# Editing an antibody Fv against a 10 kDa chaperonin

The target, a 10 kDa chaperonin from Actinomycetota: MIEESRSIDVTLEPLDEFVVVQPVSDETETRAGLILPASATETAPCRTGIVTAVGSDATGVEAGDKVLYPRDAGYDVRLGGIEVKVLKREDLIARIHD

The starting Fv: VH: EVQLQQSGPELVKPGASVKMSCKASGYTPDIYYIHWVKQKPGQGLEWIGYIIIEIGLTKYNEKFKGKATLTSDKSSSTAYMELSSLTSEDSAVYYCARKDGDYYWGQGTLVTVSA VL: DIVMTQSPATLSVTPGDRVSLSCRASQSISFPLHWYRQKSHESPRLLIKYTSKLASGIPSRFSGSGSGSDFTLSINSVEPEDVGVYYCQNGNRTPYTFGSGTKLEIK

Here is the predicted structure of the unmutated complex.
Amino acid sequence: MIEESRSIDVTLEPLDEFVVVQPVSDETETRAGLILPASATETAPCRTGIVTAVGSDATGVEAGDKVLYPRDAGYDVRLGGIEVKVLKREDLIARIHD
Amino acid sequence: EVQLQQSGPELVKPGASVKMSCKASGYTPDIYYIHWVKQKPGQGLEWIGYIIIEIGLTKYNEKFKGKATLTSDKSSSTAYMELSSLTSEDSAVYYCARKDGDYYWGQGTLVTVSA
Amino acid sequence: DIVMTQSPATLSVTPGDRVSLSCRASQSISFPLHWYRQKSHESPRLLIKYTSKLASGIPSRFSGSGSGSDFTLSINSVEPEDVGVYYCQNGNRTPYTFGSGTKLEIK
Repeated sequence: MIEESRSIDVTLEPLDEFVVVQPVSDETETRAGLILPASATETAPCRTGIVTAVGSDATGVEAGDKVLYPRDAGYDVRLGGIEVKVLKREDLIARIHD
Repeated sequence: EVQLQQSGPELVKPGASVKMSCKASGYTPDIYYIHWVKQKPGQGLEWIGYIIIEIGLTKYNEKFKGKATLTSDKSSSTAYMELSSLTSEDSAVYYCARKDGDYYWGQGTLVTVSA
Repeated sequence: DIVMTQSPATLSVTPGDRVSLSCRASQSISFPLHWYRQKSHESPRLLIKYTSKLASGIPSRFSGSGSGSDFTLSINSVEPEDVGVYYCQNGNRTPYTFGSGTKLEIK
């Protein structure tokens, strides 16, 4: 019997002003190693994520940037078991320097 | 607190490849960057690139594209750098560095390329 | 690429002197500008992050200032342990280039 691989190597190339963002796990672990439940962070109005791709018209950010974006903006997309967010560049609020 | 332990020195011949490691210990958040920096003897610092451990995303200084390859093993919190097609110009100390409030630097890996 | 130009290349001082080290970016950067000191045979150590914030454990005699393309590291009263090479680094955009360094020596 041949088991089908469930991992698919798919790369999104966003068009125009769109960007692909991989959400950073909600802050479930503090600096001291305390693990917070996911429910404590799910209502935050904004999320943090890593830009993984940018469209040709998405200026002012690049792949690898850590960004802040509204939780409800854009579209949730699941790729090979990894959830990403596809957003317009204009929905990104800030670049995070930590 | 956070510490970065790099692999030991390497003595290699021209044309070979070398792979070095940088292991983070202590508190490690889900998403963090490991930067790599080159320093030739008696010279300044050159930024090579970074890798984001959790997702494997890499960014390279164009000068090092094709020379350096950055990889990671999330389960062991270890970043790797492979240098290919070694020449005497690659003889240097290679540092890894991670930011956690402050930048923390590894102790460096000496690579010596000798015929 | 953003070129970081440091001056002077070498600075020879007497303990207790007040010194300033210059770092100029070839393009305006916001505030992600970092300063490091590297003592002989050691890894670099972060002194100042984000233009003006002291790193943990760094004495208050160190301070940073500047904006845009011109940045300064100041040491209010140099101590013998401050001998080393000082580097600035562009933290704004990749490649995160370093300056060529300023060597601080004691006369």

The site combined strand residues of the target, including I50, T52, G64 and R95, with loop residues such as V24, G60 to A63, H97 and D98. Every structure and outcome here was computed, with effects on binding inferred from modelled complexes and never measured.

Numbering is sequential along each chain, and binder residues are marked VH or VL. Each candidate was made from, and compared with, the best design so far, called the template.

1. VH Y27F/VL P32A changed a tyrosine resting against target R31 and a proline against target H97. The candidate was predicted to bind worse and had no reliable pose. Losing either the hydroxyl or the proline ring could have been responsible.

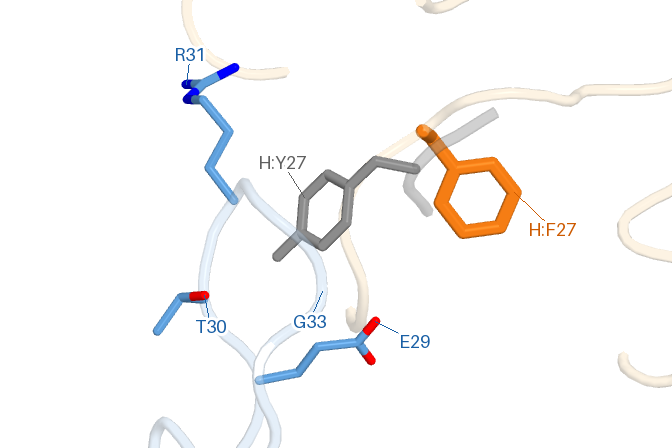
VH Y27F overlaid on the template's pose near target T30 and R31, with the old side chain gray, the new one orange and target residues blue. Each close-up shows one of several predicted models, with close polar atoms joined by dashes; the description keeps to bonds found in a majority of the models.

2. VH Y33P replaced a CDR-H1 tyrosine that hydrogen-bonded to the backbone of target G64. It was predicted to diminish binding, and its placement was uncertain. Proline cannot donate that bond and may also have distorted the loop.

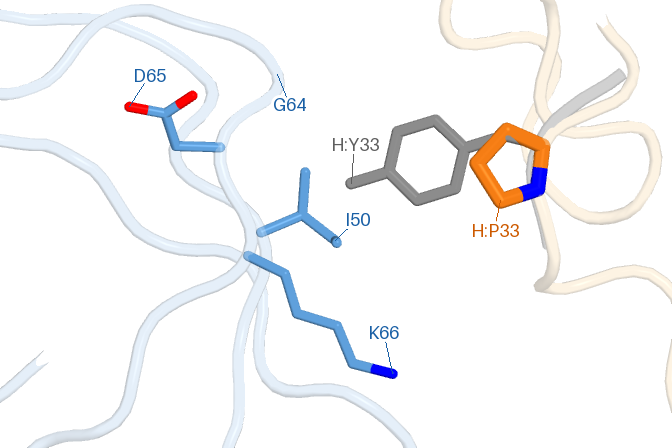
VH Y33P overlaid on the template's pose near target I50, G64 and K66.

3. VH L57G removed a CDR-H2 side chain lying against target T52 and G64. The modelled interface deteriorated, with no dependable pose. Leucine probably supplied a close fit that glycine could not.

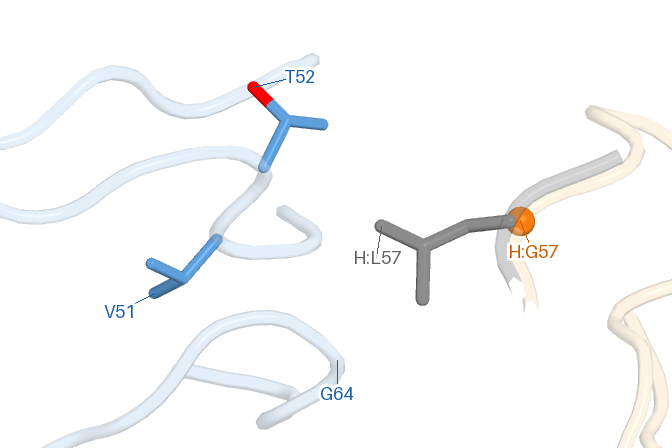
VH L57G overlaid on the template's pose near target T52 and G64.

4. VH I31V/VL F31L shrank an isoleucine contacting target V24 and I50 and a phenylalanine grazing target H97. This was a poorer predicted binder, without a settled pose. Reduced nonpolar coverage is a plausible cause, though neither edit was tested alone.

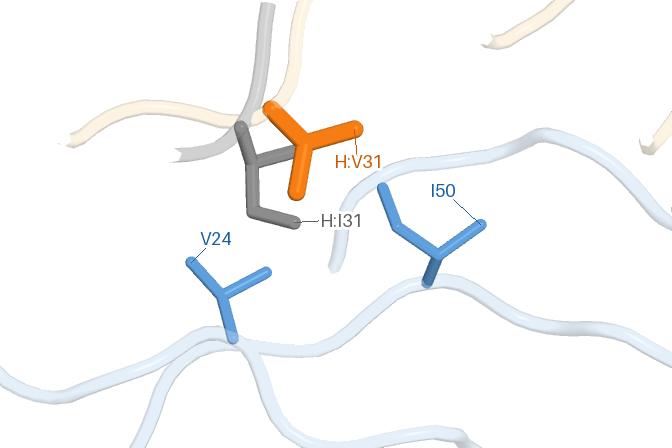
VH I31V beside target V24 and I50.

5. VL R93Y changed a CDR-L3 arginine that had no lasting target contact. The candidate was predicted to bind better and became the template. The tyrosine lay against target G60 and R95. Elsewhere, VL N92 gained a hydrogen bond to target R95, VH Y50 gained one to the backbone of target A63, and VL T94 settled against target E62. A neutral ring probably suited the neighbourhood of a target arginine better than another positive charge.

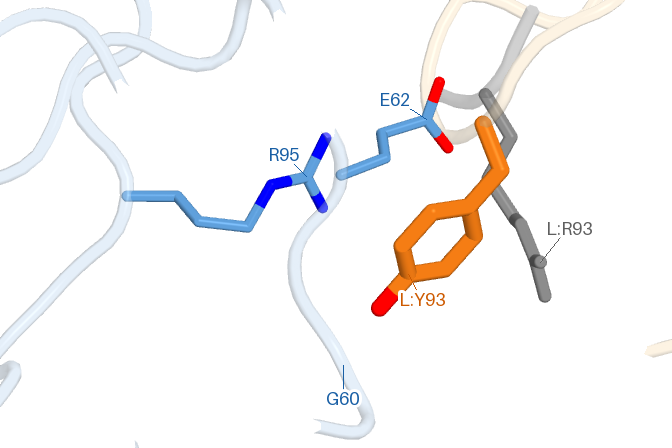
VL R93Y beside target G60, E62 and R95.

6. VH Y27K/I55T/D100V came with VL N92D. VH Y27 had skimmed target E27 and R31, VH I55 had contacted target I50, VH D100 had formed a salt bridge and backbone hydrogen bond with target R31, and VL N92 had hydrogen-bonded to target R95. The set was predicted to bind far worse and could not be placed reliably. Several interactions were disturbed together, so no single edit could be blamed.

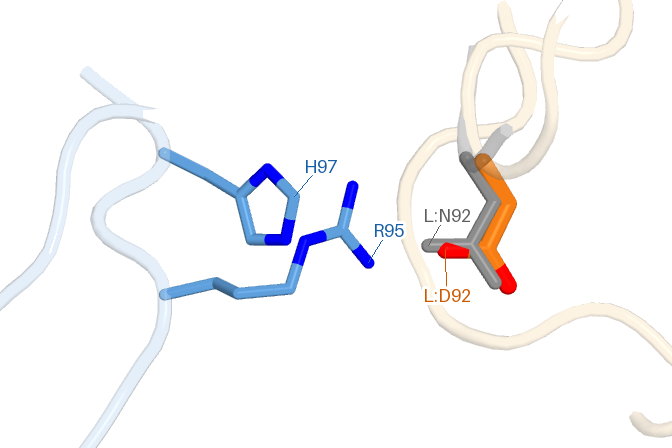
VL N92D overlaid on the template's pose near target R95 and H97.

7. VH L57Y came with VL Y50F/Y93F/T94A. VH L57 had touched target T52, and VL Y93 target G60 and R95. VL Y50 and T94 had hydrogen-bonded to the backbone of target D98 and to target E62, respectively. The modelled interface deteriorated. VH Y57 lay against target A63 and G64 instead, while VL F93 extended its contacts to target V61 and E62. VL F50 still met target H97 but lost its hydrogen bond, and VL A94 bonded to target E62 only through backbone. Contacts gained elsewhere apparently did not offset the missing hydroxyls or the shift away from target T52.

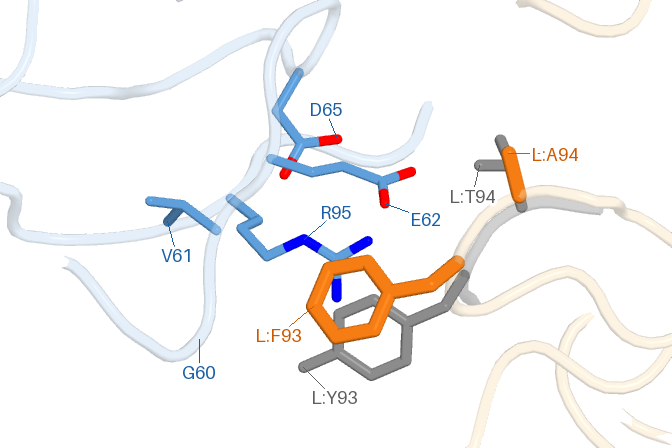
VL Y93F/T94A beside target G60, V61, E62 and R95.

8. VL Y93S removed the ring lying against target G60 and R95. It was predicted to bind worse. Serine made no persistent contact, and the hydrogen bonds from VL N92 to target R95 and from VH Y50 to target A63 disappeared. A hydroxyl alone was not enough, suggesting that the ring both supplied contact and steadied its neighbours.

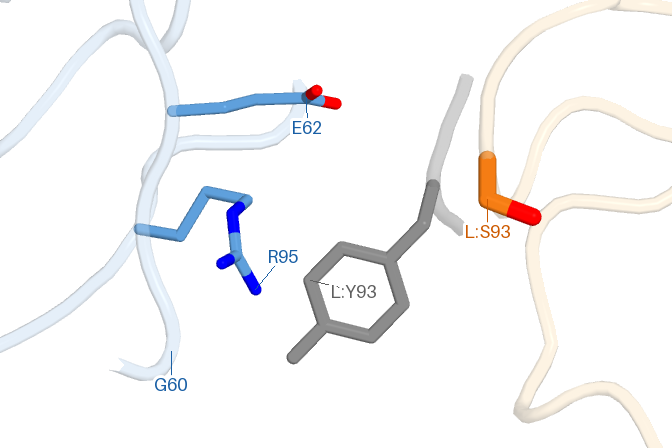
VL Y93S beside target G60, E62 and R95.

9. VH L57H/VL F31T put polar residues in place of those touching target T52 and H97, respectively. The result was a much poorer predicted binder with no trustworthy pose. Histidine may have fitted badly where leucine had sat, but the pair did not isolate that effect.

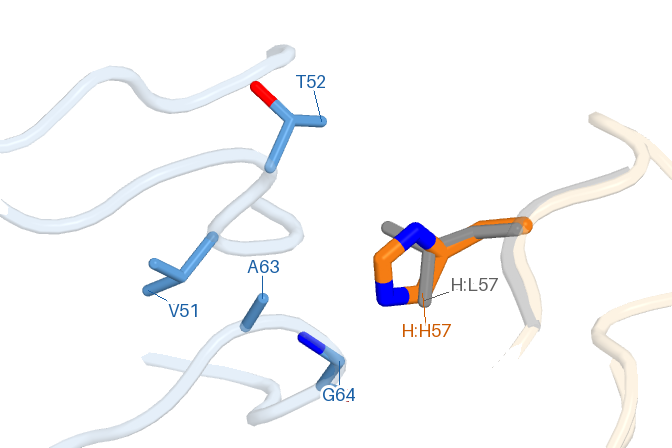
VH L57H overlaid on the template's pose near target T52, A63 and G64.

10. VH Y27E/G101D changed a tyrosine that only brushed target E27 and R31 and a glycine that only brushed target D98. Predicted binding was essentially unchanged, so the template stayed. Neither acid formed a steady contact, probably because both lay at the margin of the interface.

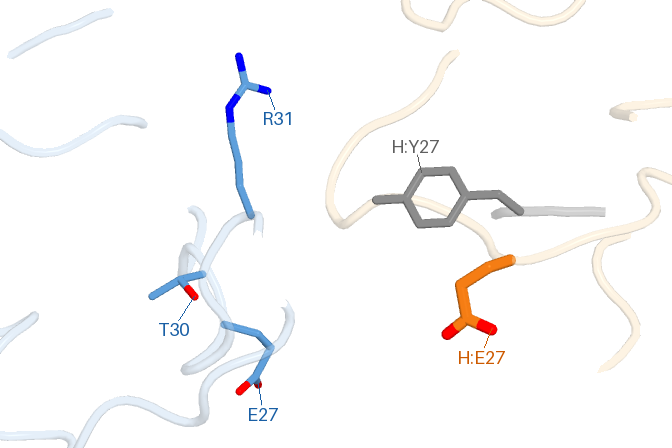
VH Y27E near target E27, T30 and R31.

11. VH L57P replaced only the leucine against target T52. It was predicted to diminish binding sharply, leaving the pose unresolved. Proline has less reach and restricts the backbone. Together with the earlier substitutions, this suggested a need for leucine's particular shape.

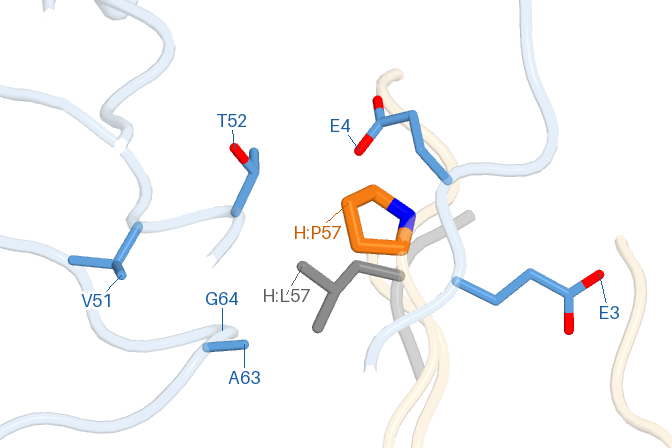
VH L57P near target V51, T52, A63 and G64.

12. VH Y27G deleted the side chain that lightly touched target E27 and R31. The modelled interface was about as good as before, and the edit was not kept. Glycine made no stable contact, so the ring seemed to contribute little in this template.

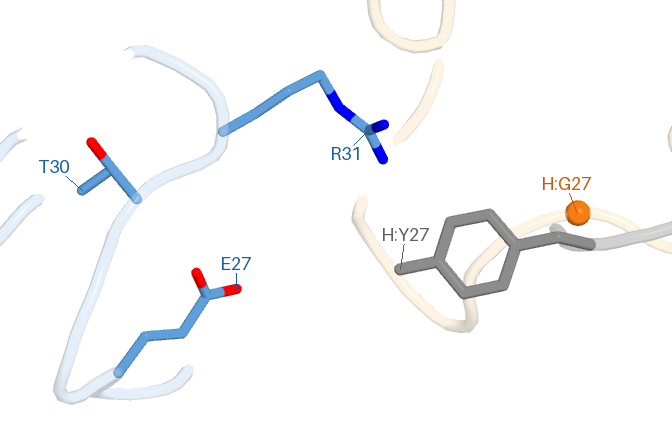
VH Y27G near target E27, T30 and R31.

13. VH K59S replaced a CDR-H2 lysine salt-bridged to target E62. The candidate was predicted to bind far worse and lacked a reliable pose. This template may have depended on the charge pair, with a small polar serine offering nothing in exchange.

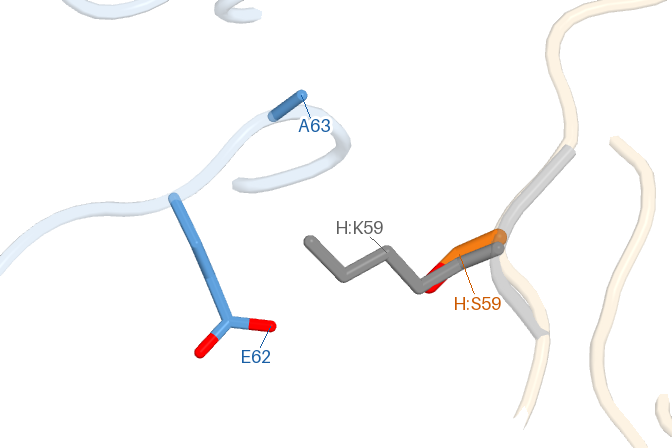
VH K59S overlaid on the template's pose near target E62 and A63.

14. VH I31F/VL N92D changed the isoleucine against target V24 and I50 and the asparagine hydrogen-bonded to target R95. The pair was predicted to boost binding and became the template. VH F31 kept both nonpolar partners, while VL D92 retained the backbone hydrogen bond and formed a salt bridge with target R95. Broader coverage and complementary charge could each have helped, and VL N92D now looked an unlikely sole cause of the setback in candidate 6. Meanwhile, VH K59 exchanged its salt bridge for a hydrogen bond to the backbone of target A63.

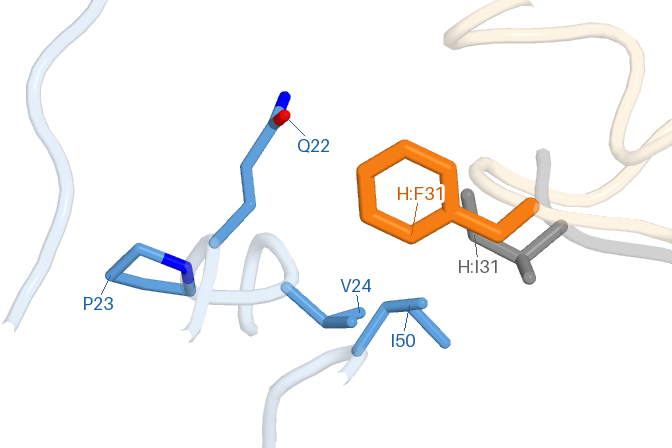
VH I31F beside target Q22, V24 and I50.

15. VH K59V replaced the lysine now bonded to the backbone of target A63. This was a better predicted binder and was carried forward. Valine only grazed target A63, VH Y50 came to rest against target G64, and VH L57 lost contact with target T52 and G64. These changes did not clearly explain the gain. Unlike in candidate 13, the lysine had already lost its salt bridge, which may have made it dispensable. Valine may also have suited the position better than serine.

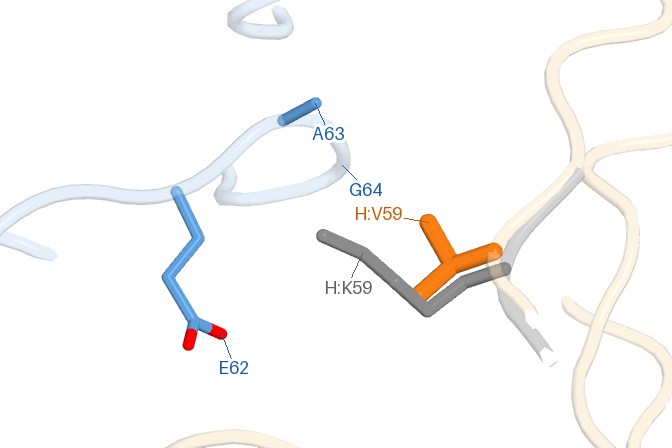
VH K59V beside target E62, A63 and G64.

16. VH K99R changed a CDR-H3 lysine in marginal contact with target D98. It was predicted to bind about equally well and was not adopted. Arginine found no steady partner. VH D30 and Y33 gained contact with target V24 and I50, respectively, perhaps balancing the loss of contact between VH Y50 and target G64.

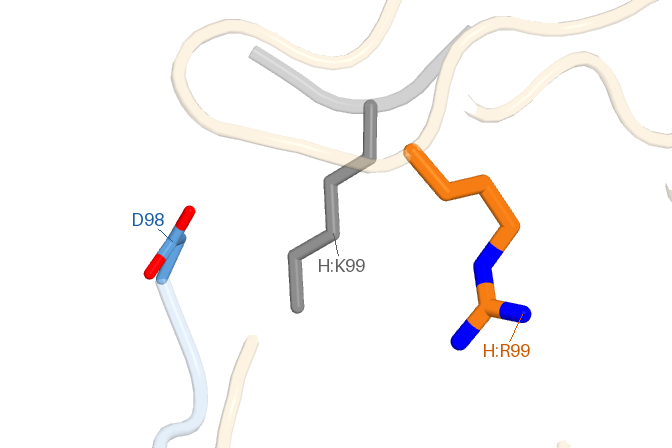
VH K99R near target D98.

17. VH Y32D/D100S came with VL F31T/P32L. VH Y32 had made no consistent contact, VH D100 had just reached target R31, and both VL residues had lain against target H97. The modelled interface improved, and all four edits were kept. Of the new residues, only VL L32 held a steady contact, with target H97. VH L57 also regained target T52, and VL T94 closed against target E62. Leucine may have covered the histidine well enough to make the phenylalanine unnecessary, but no edit could be credited separately.

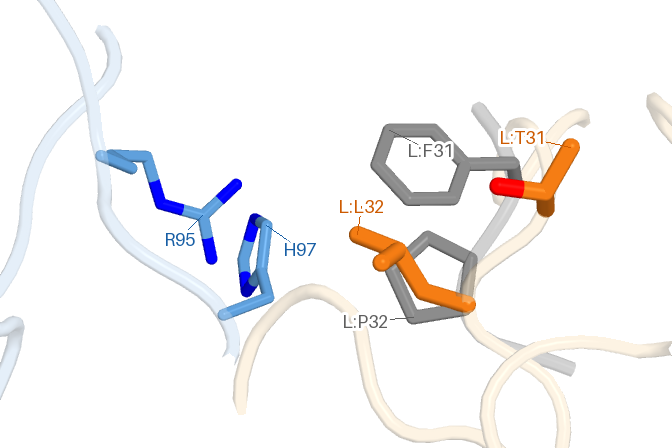
VL F31T/P32L beside target R95 and H97.

The best design carried VH I31F/Y32D/K59V/D100S and VL F31T/P32L/N92D/R93Y. It had a confidently modelled interface and was predicted to bind far better than the starting Fv.

Its sequence: VH: EVQLQQSGPELVKPGASVKMSCKASGYTPDFDYIHWVKQKPGQGLEWIGYIIIEIGLTVYNEKFKGKATLTSDKSSSTAYMELSSLTSEDSAVYYCARKSGDYYWGQGTLVTVSA VL: DIVMTQSPATLSVTPGDRVSLSCRASQSISTLLHWYRQKSHESPRLLIKYTSKLASGIPSRFSGSGSGSDFTLSINSVEPEDVGVYYCQNGDYTPYTFGSGTKLEIK

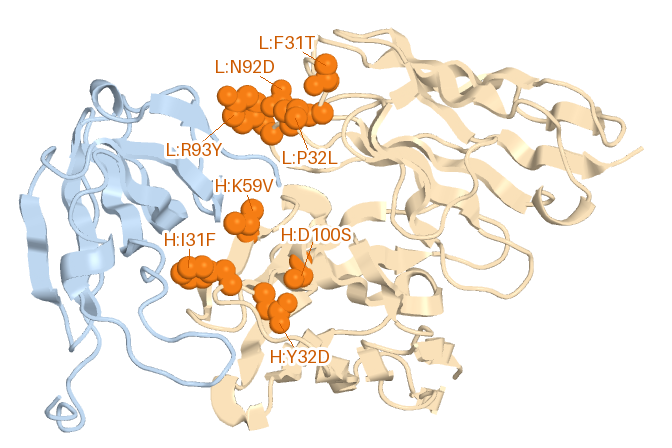
The final complex, with the target pale blue, the binder pale orange and side chains that differ from the start as orange spheres.

Against this target, the predictions favor a CDR-L3 that engages target G60, E62 and R95. The clearest preference was for tyrosine at VL 93, whose ring lay against all three in the final model. It was flanked by an acid at VL 92 pairing with target R95 and a threonine at VL 94 hydrogen-bonding to target E62.

The models also favor nonpolar cover from VH F31 over target V24 and I50, VH L57 against target T52, and VL L32 against target H97, although the VH 31 and VL 32 edits were never isolated. Tyrosines at VH 33 and VL 50 supplied hydrogen bonds to the backbones of target G64 and D98. VH Y50 also met target G64, and VH K99 formed a salt bridge with target D98 in the final model. Valine suited VH 59 once the lysine's charge pair had gone, while VH 27 mattered little when edited alone.

The predictions argue against proline at VH 33 or 57, glycine at VH 57, arginine or serine at VL 93, and serine at VH 59 while its lysine still pairs with target E62.